Edits to a nanobody designed against alkylmercury lyase

The target was alkylmercury lyase.

Target sequence: MDIELLVVNDCPSQETAAALLRHVLDEAGLPGTPIRTVTVTSQRQAEGLGFTGSPTIRIDGRDPFAEPGRPAGLSCRLYPTASGLAGLPEPGPLRQALERAARTPHT

Starting nanobody sequence: QLQLVESGGGLVQAGGSMRLSCAASGTISNYIIGWHRQAPGKQRELVAKIILTYPFYDDSVKGRFTISRDNTKNTVYLQMNSLKVEDTAVYYCAASTSTSGEPAYWGQGTQVTVSS

Co-folded model of the target and the binder:
């Protein structure tokens, strides 16, 4: 399982996003899963990755929170939550996405 | 360099409520903030932590304690309800800047005593 944390330069949420990911991985029984941080520095790179804002989490190359029609770009990203918009996805849906990916064999 | 100061501790009867505050000397929005406690003769244990807006609790306090933060006041709170004698401890506020397990900054602690 490949976990990528995609961020823009000097993203203020990078450390908290990594901490959320680490916590949820531990709860899901996946301690020691590496998280690779990718800095997205240009519009062309964002378009190539389908990066729709910072931070983005990719699991095996896919964003589990992808929203259709959202443009690629070097912007801050907001996630819908039960209490409104937030800078990180909710831990529950994130855990479910990680558990689903853990059930899929690597190729 | 971040400094953390706890306040709000004291004596309370079992079943009562108390709110602890952790005032930070600077911006805390990018820190993981936790409350830890140490009872006499026991090891220090994590009670609650908050990552961005998402709270996480030790099973012993779920449903009774609520952690919250106010980034405009650089303050983190621990609301403690339905207090039990076993909640008696020194409560410490702690801040982390990384995903590794050890907090970088600690307050001096505030005593909470729950009497029966």
């Amino acid at each position: 399982m490949d976990i990528e944390l995609l961020v823009v330069n000097d993203c203020p949420s990078q450390e908290t996003a990594a901490a959320l990911l680490r916590h949820v991985l531990d709860e899901a029984g996946l301690p020691g899963t590496p998280i690779r941080t990718v800095t997205v520095t240009s519009q062309r790179q964002a378009e190539g990755l389908g990066f729709t804002g910072s931070p983005t989490i990719r699991i095996d190359g896919r964003d589990p929170f992808a929203e259709p029609g959202r443009p690629a770009g070097l912007s801050c990203r907001l996630y819908p939550t039960a209490s409104g918009l937030a800078g990180l996805p909710e831990p529950g849906p994130l855990r479910q996405a990680l558990e689903r990916a853990a059930r899929t064999p690597h190729t | 360099q971040l400094q953390l100061v706890e306040s709000g501790g004291g004596l309370v009867q079992a079943g009562g409520s108390m709110r602890l505050s952790c005032a930070a000397s600077g911006t805390i929005s990018n820190y993981i903030i936790g409350w830890h406690r140490q009872a006499p003769g026991k090891q220090r244990e994590l009670v609650a932590k908050i990552i961005l807006t998402y709270p996480f609790y030790d099973d012993s306090v779920k449903g009774r304690f609520t952690i919250s933060r106010d980034n405009t006041k650089n303050t983190v709170y621990l609301q403690m309800n339905s207090l039990k004698v076993e909640d008696t401890a020194v409560y410490y506020c702690a801040a982390s800047t990384s995903t590794s397990g050890e907090p970088a900054y600690w307050g001096q602690g505030t005593q909470v005593t729950v009497s029966s």

All structures and binding outcomes here were computed predictions, and none was measured.

The first mutant, Y54V in the binder's CDR2, was predicted to weaken binding relative to the starting design. Tyr54 had rested against the target's Leu20 and its stretch from Leu88 to Pro91, with hydrogen bonds to the backbone of Leu88 and Pro89. With valine, the binder could not be placed reliably. A short side chain with no hydrogen-bonding group probably could not fill either role.

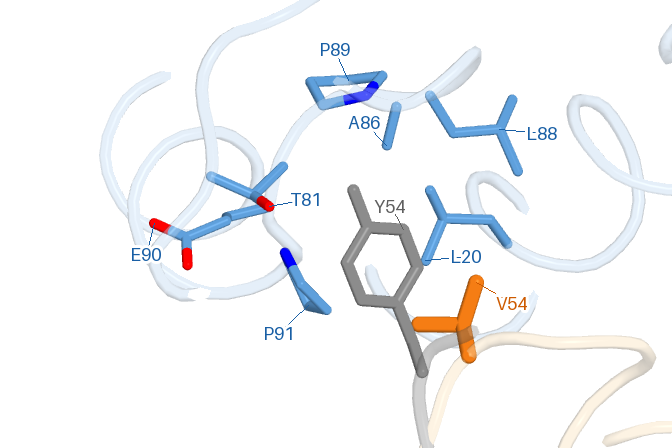
Y54V is shown with the old side chain in gray, the new one in orange and target residues, including Leu20 and Leu88 to Pro91, in blue. Throughout, dashed lines are the polar contacts of just the one model drawn; a bond that most other predictions lack is treated as absent in the text.

S98L, in CDR3, was also predicted to weaken binding. The binder's Ser98 had made no consistent contact with the target, and the leucine mutant had no dependable placement, so the contacts did not explain the loss.

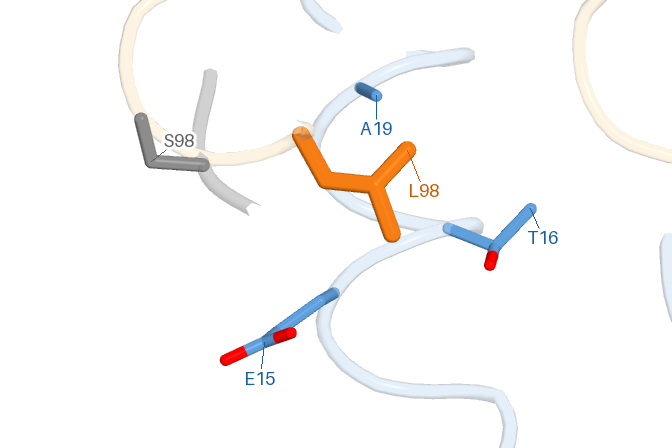
S98L is shown near target residues Glu15, Thr16 and Ala19.

For F56L, in CDR2, the prediction was weaker binding. The binder's Phe56 had lain against the target's Leu20, His23 and Pro91, and without it the modelled complex became uncertain. Leucine is also hydrophobic, which suggested that the size or flat shape of the ring mattered.

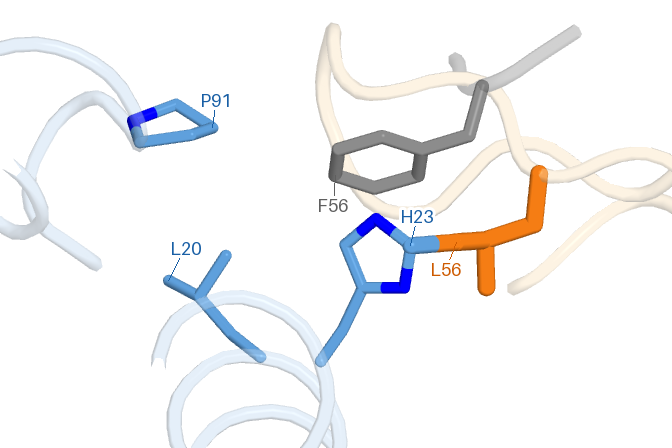
F56L is shown with target residues Leu20, His23 and Pro91.

The CDR2 edit I51T was predicted to weaken binding. The binder's Ile51 had covered Thr16, Ala19 and Leu20 on a target helix, whereas the mutant found no convincing position. Threonine keeps the branched shape but is smaller and more polar, probably a poor match for this largely nonpolar patch.

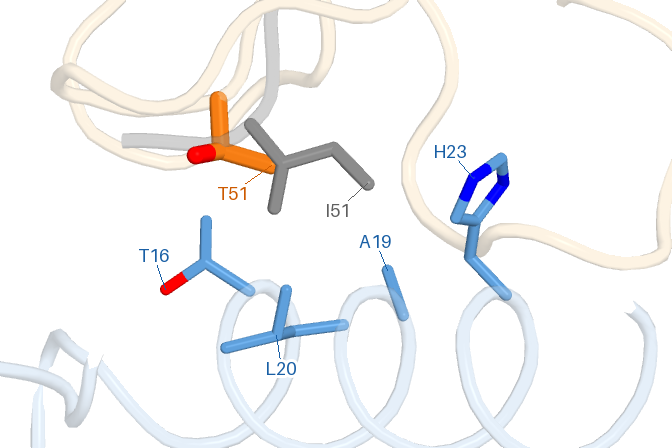
I51T is laid onto the earlier design's pose, beside target residues Thr16, Ala19, Leu20 and His23.

E102S, in CDR3, left predicted binding about the same, and the starting design remained the best design so far. Neither glutamate nor serine at this binder position kept in contact with the target, consistent with the charge mattering little to the interface.

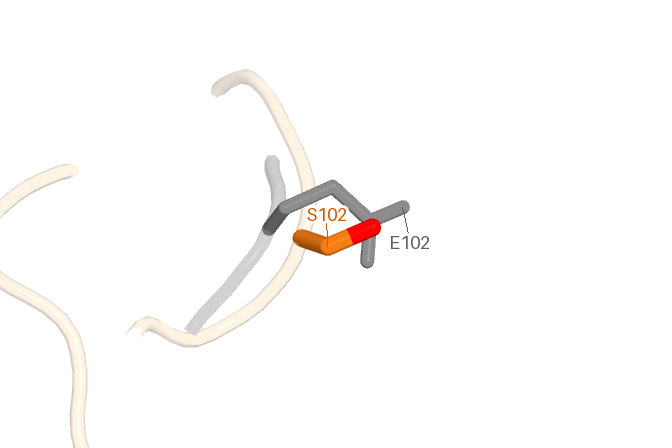
E102S is shown with no target residue close enough to be drawn.

L52A, in CDR2, was predicted to strengthen binding. The binder's Leu52 had leaned on the target's Gly87 and Leu88, while Ala52 only grazed the target's Thr16 and Leu88. Reduced contact did not itself explain a gain, though removing bulk may have let the neighboring CDR2 residues settle more comfortably. The edit was carried forward, making this mutant the best design so far.

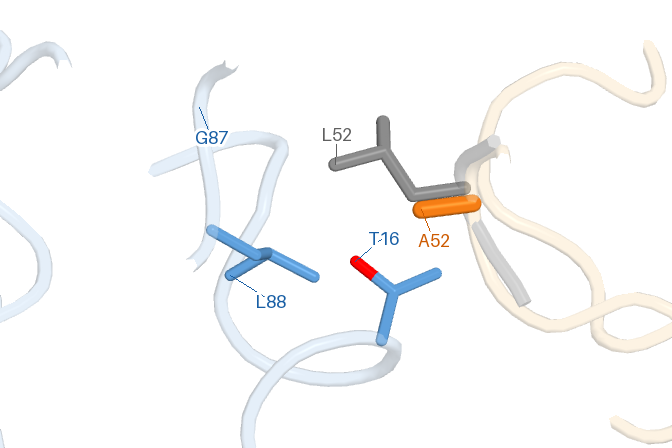
L52A is shown beside target residues Thr16, Gly87 and Leu88.

F56L was tried again, now with Ala52 in the binder, and was predicted to weaken binding greatly. Phe56 had still been seated on the target's Leu20, His23 and Pro91, and leucine again left the complex poorly defined. The apparent need for the ring had survived the edit at position 52.

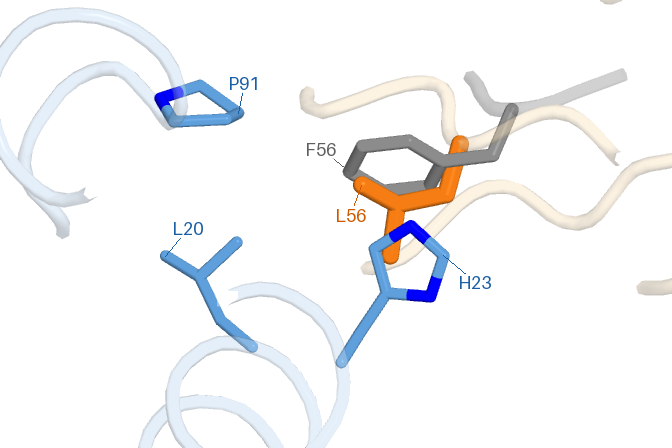
F56L is shown against target residues Leu20, His23 and Pro91.

With T99L, in CDR3, predicted binding weakened. The binder's Thr99 had touched the target's Ala18, Ala19 and Arg22, and Leu99 lay further along that helix, on Ala19, Arg22 and His23. The larger side chain may have intruded where CDR2 already engaged the target's His23, but the contacts did not establish a cause.

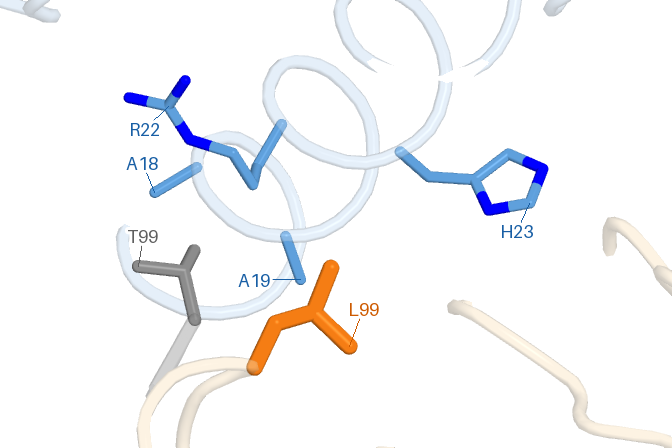
T99L is shown with target residues Ala18, Ala19, Arg22 and His23.

I51R was predicted to weaken binding sharply. The binder's Ile51 had fitted against the target's Thr16, Ala19 and Leu20, and no reliable arrangement emerged with arginine. Burying a long, charged side chain there would probably be costly. Together with the threonine result, this pointed to a preference for a hydrophobic residue of moderate size.

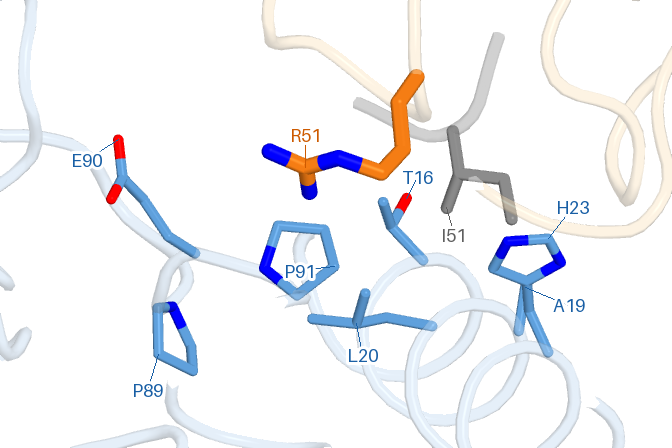
I51R is shown among target residues including Thr16, Ala19, Leu20, His23 and Pro91.

S98I brought a large predicted weakening of binding. In the best design so far, the binder's Ser98 just brushed the target's Glu15, and with isoleucine the binder's position was uncertain. So slight an original contact did little to account for the size of the loss.

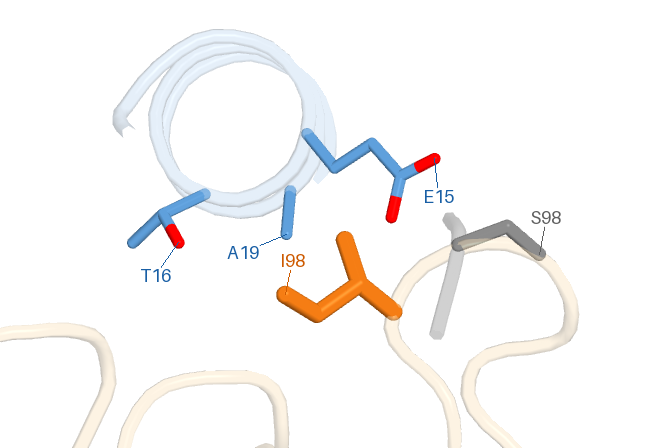
S98I is shown near target residues Glu15, Thr16 and Ala19.

Y54R was predicted to weaken binding severely. The binder's Tyr54 had joined the target's Leu20 to its Leu88 to Pro91 stretch and hydrogen bonded to the loop backbone, while the arginine mutant could not be docked with confidence. Arginine is long and can donate hydrogen bonds, but it apparently could not replace a neutral, rigid ring.

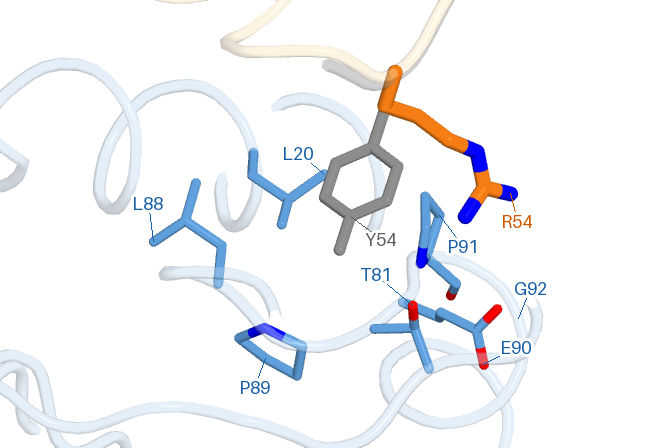
Y54R is laid onto the earlier design's pose, near target residues including Leu20 and Leu88 to Gly92.

For Y54P, too, the prediction was much weaker binding. No dependable complex replaced the one in which the binder's tyrosine held the target's Leu20 and Leu88 to Pro91. Proline has little reach and cannot donate a hydrogen bond, and its constrained backbone may also have distorted CDR2.

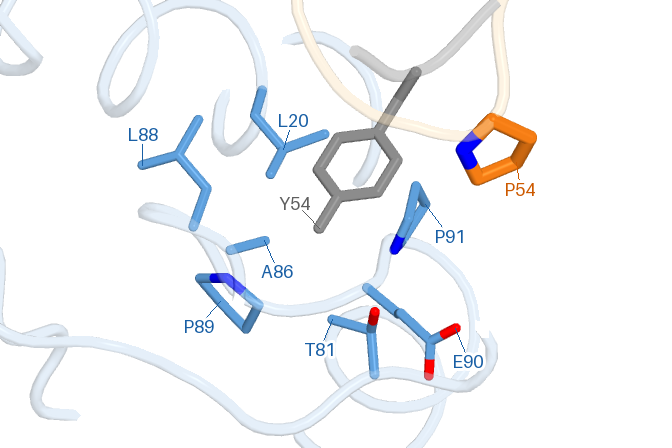
Y54P is laid onto the earlier design's pose, near target residues including Leu20 and Leu88 to Pro91.

S98L, tried this time on the design carrying L52A, was predicted to strengthen binding. Where the binder's serine had scarcely reached the target's Glu15, Leu98 lay across Glu15, Thr16 and Ala19. That added coverage of the helix apparently outweighed losses elsewhere, as the binder's Ile32 left target Ala19 and its Ile51 left target Thr16. The same edit had been unfavorable in the starting design, which differed only at position 52, so its predicted value depended on L52A. Both edits were carried forward.

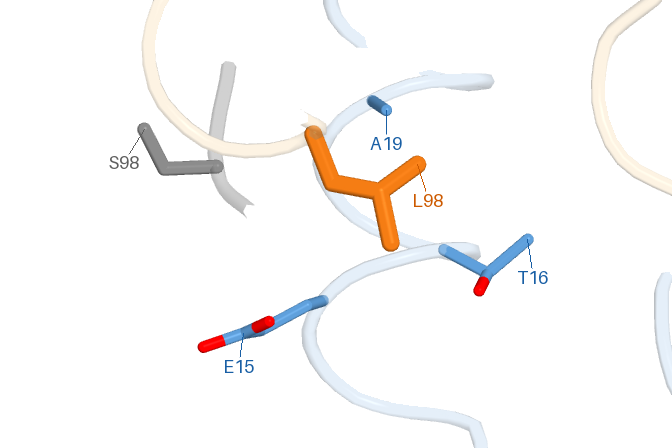
S98L is shown with target residues Glu15, Thr16 and Ala19.

I33M, in CDR1, was predicted to strengthen binding further. Neither Ile33 nor Met33 of the binder held a contact with the target, so the interface gave no direct explanation. The more flexible methionine may have altered how the nanobody supported its loops. It joined L52A and S98L in the best design so far.

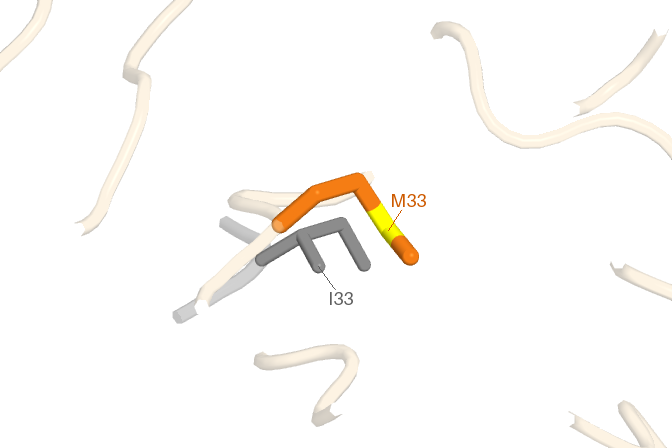
I33M is shown with no target residue near enough to appear.

T99R left predicted binding essentially unchanged and was not kept. By this stage the binder's Thr99 only skimmed the target's Glu15, and Arg99 formed a salt bridge with that residue. An exposed charge pair often gains little, because both partners give up water and freedom of movement, and that may have applied here.

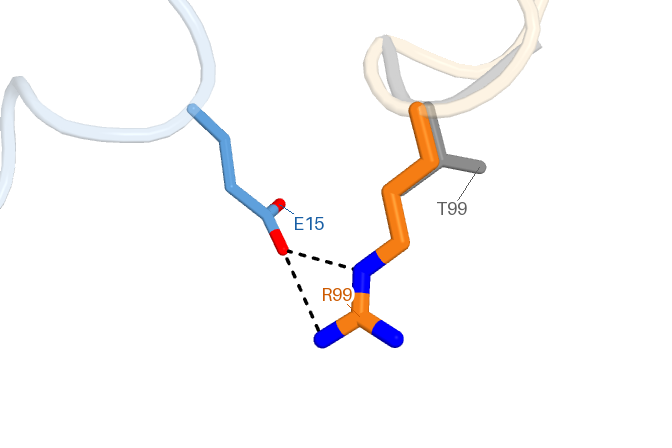
T99R is shown beside target residue Glu15.

F56Y was predicted to weaken binding greatly. The binder's Phe56 had contacted the target's Leu20, His23 and Pro91, but Tyr56 met His23 and Glu27 instead. The disturbance spread through CDR2: Ile51 lost target Ala19, and Tyr54 lost both its packing and its backbone hydrogen bond with target Leu88. The added hydroxyl probably did not fit the nonpolar site, displacing the ring and its neighbors.

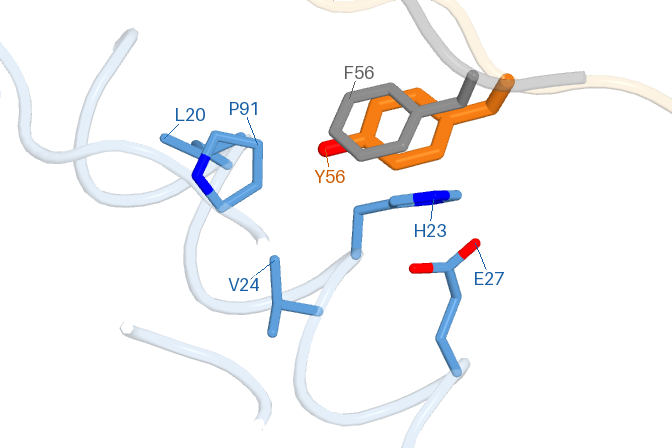
F56Y is shown with target residues Leu20, His23, Val24, Glu27 and Pro91.

With L98I, predicted binding weakened sharply. The binder's Leu98 had been resting on the target's Glu15 and Thr16, whereas Ile98 kept only Glu15, and the binder's Ile51 lost target Ala19. Isoleucine is the same size as leucine but branches closer to the backbone. Its poor showing here and in S98I suggested that this site was sensitive to shape.

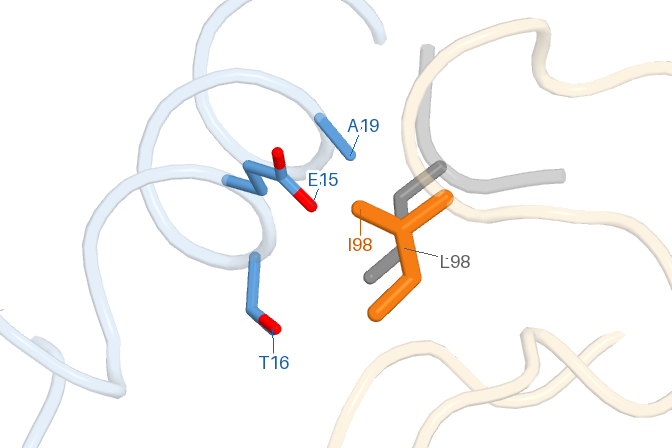
L98I is shown near target residues Glu15, Thr16 and Ala19.

Y54S was predicted to weaken binding by a wide margin. The binder's Ser54 reached only the target's Pro91, giving up tyrosine's contacts with Leu20, Leu88, Pro89 and Glu90 along with the backbone hydrogen bonds. A hydroxyl seemed to be of little use without a ring to fill the space and carry it to the target loop.

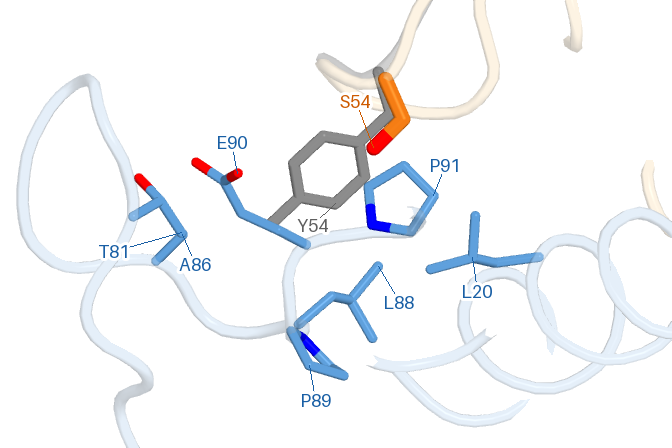
Y54S is shown with target residues including Leu20 and Leu88 to Pro91.

The best design overall carried I33M, L52A and S98L. It was predicted to bind far more strongly than the starting nanobody, and its interface was modelled with confidence.

Final sequence: QLQLVESGGGLVQAGGSMRLSCAASGTISNYIMGWHRQAPGKQRELVAKIIATYPFYDDSVKGRFTISRDNTKNTVYLQMNSLKVEDTAVYYCAASTLTSGEPAYWGQGTQVTVSS

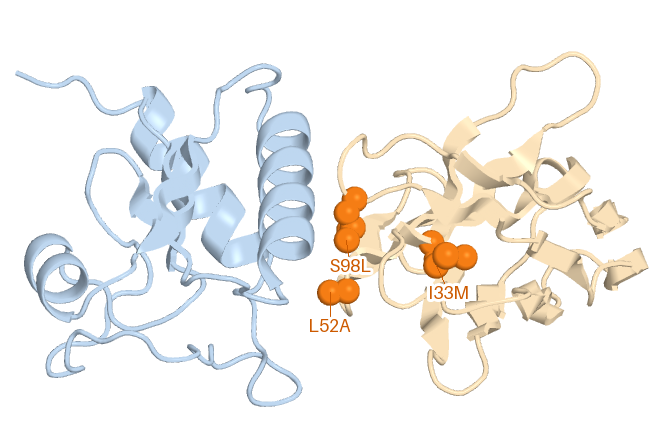
The whole final complex is shown with the target in pale blue, the binder in pale orange and the side chains changed by I33M, L52A and S98L as orange spheres.

The predictions favored a binder that covered the target's helical face from Glu15 to His23 and the adjacent stretch from Leu88 to Pro91, mostly through CDR2. Binder position 54 called for tyrosine, which combined broad packing with hydrogen bonds to the backbone of target Leu88 and Pro89. Position 56 called for phenylalanine against target Leu20, His23 and Pro91, and position 51 for a hydrophobic side chain, with isoleucine finally lying on target Ala19, Leu20 and His23. The binder's Lys49 rested against target His23 and hydrogen bonded to it in both the starting and final designs, although no edit tested its importance.

Around that core, the predictions favored a small alanine at binder position 52 and, with it in place, leucine at 98 against target Glu15 and Thr16. Methionine at 33 helped without a steady contact of its own, while a salt bridge from 99 and removal of the charge at 102 made little difference. The predictions argued against valine, arginine, proline or serine at 54, polar or charged residues at 51, and leucine at 99. Even close substitutes were disfavored, namely leucine or tyrosine at 56 and isoleucine at 98, so this largely nonpolar site appeared to want side chains that closely matched its shape.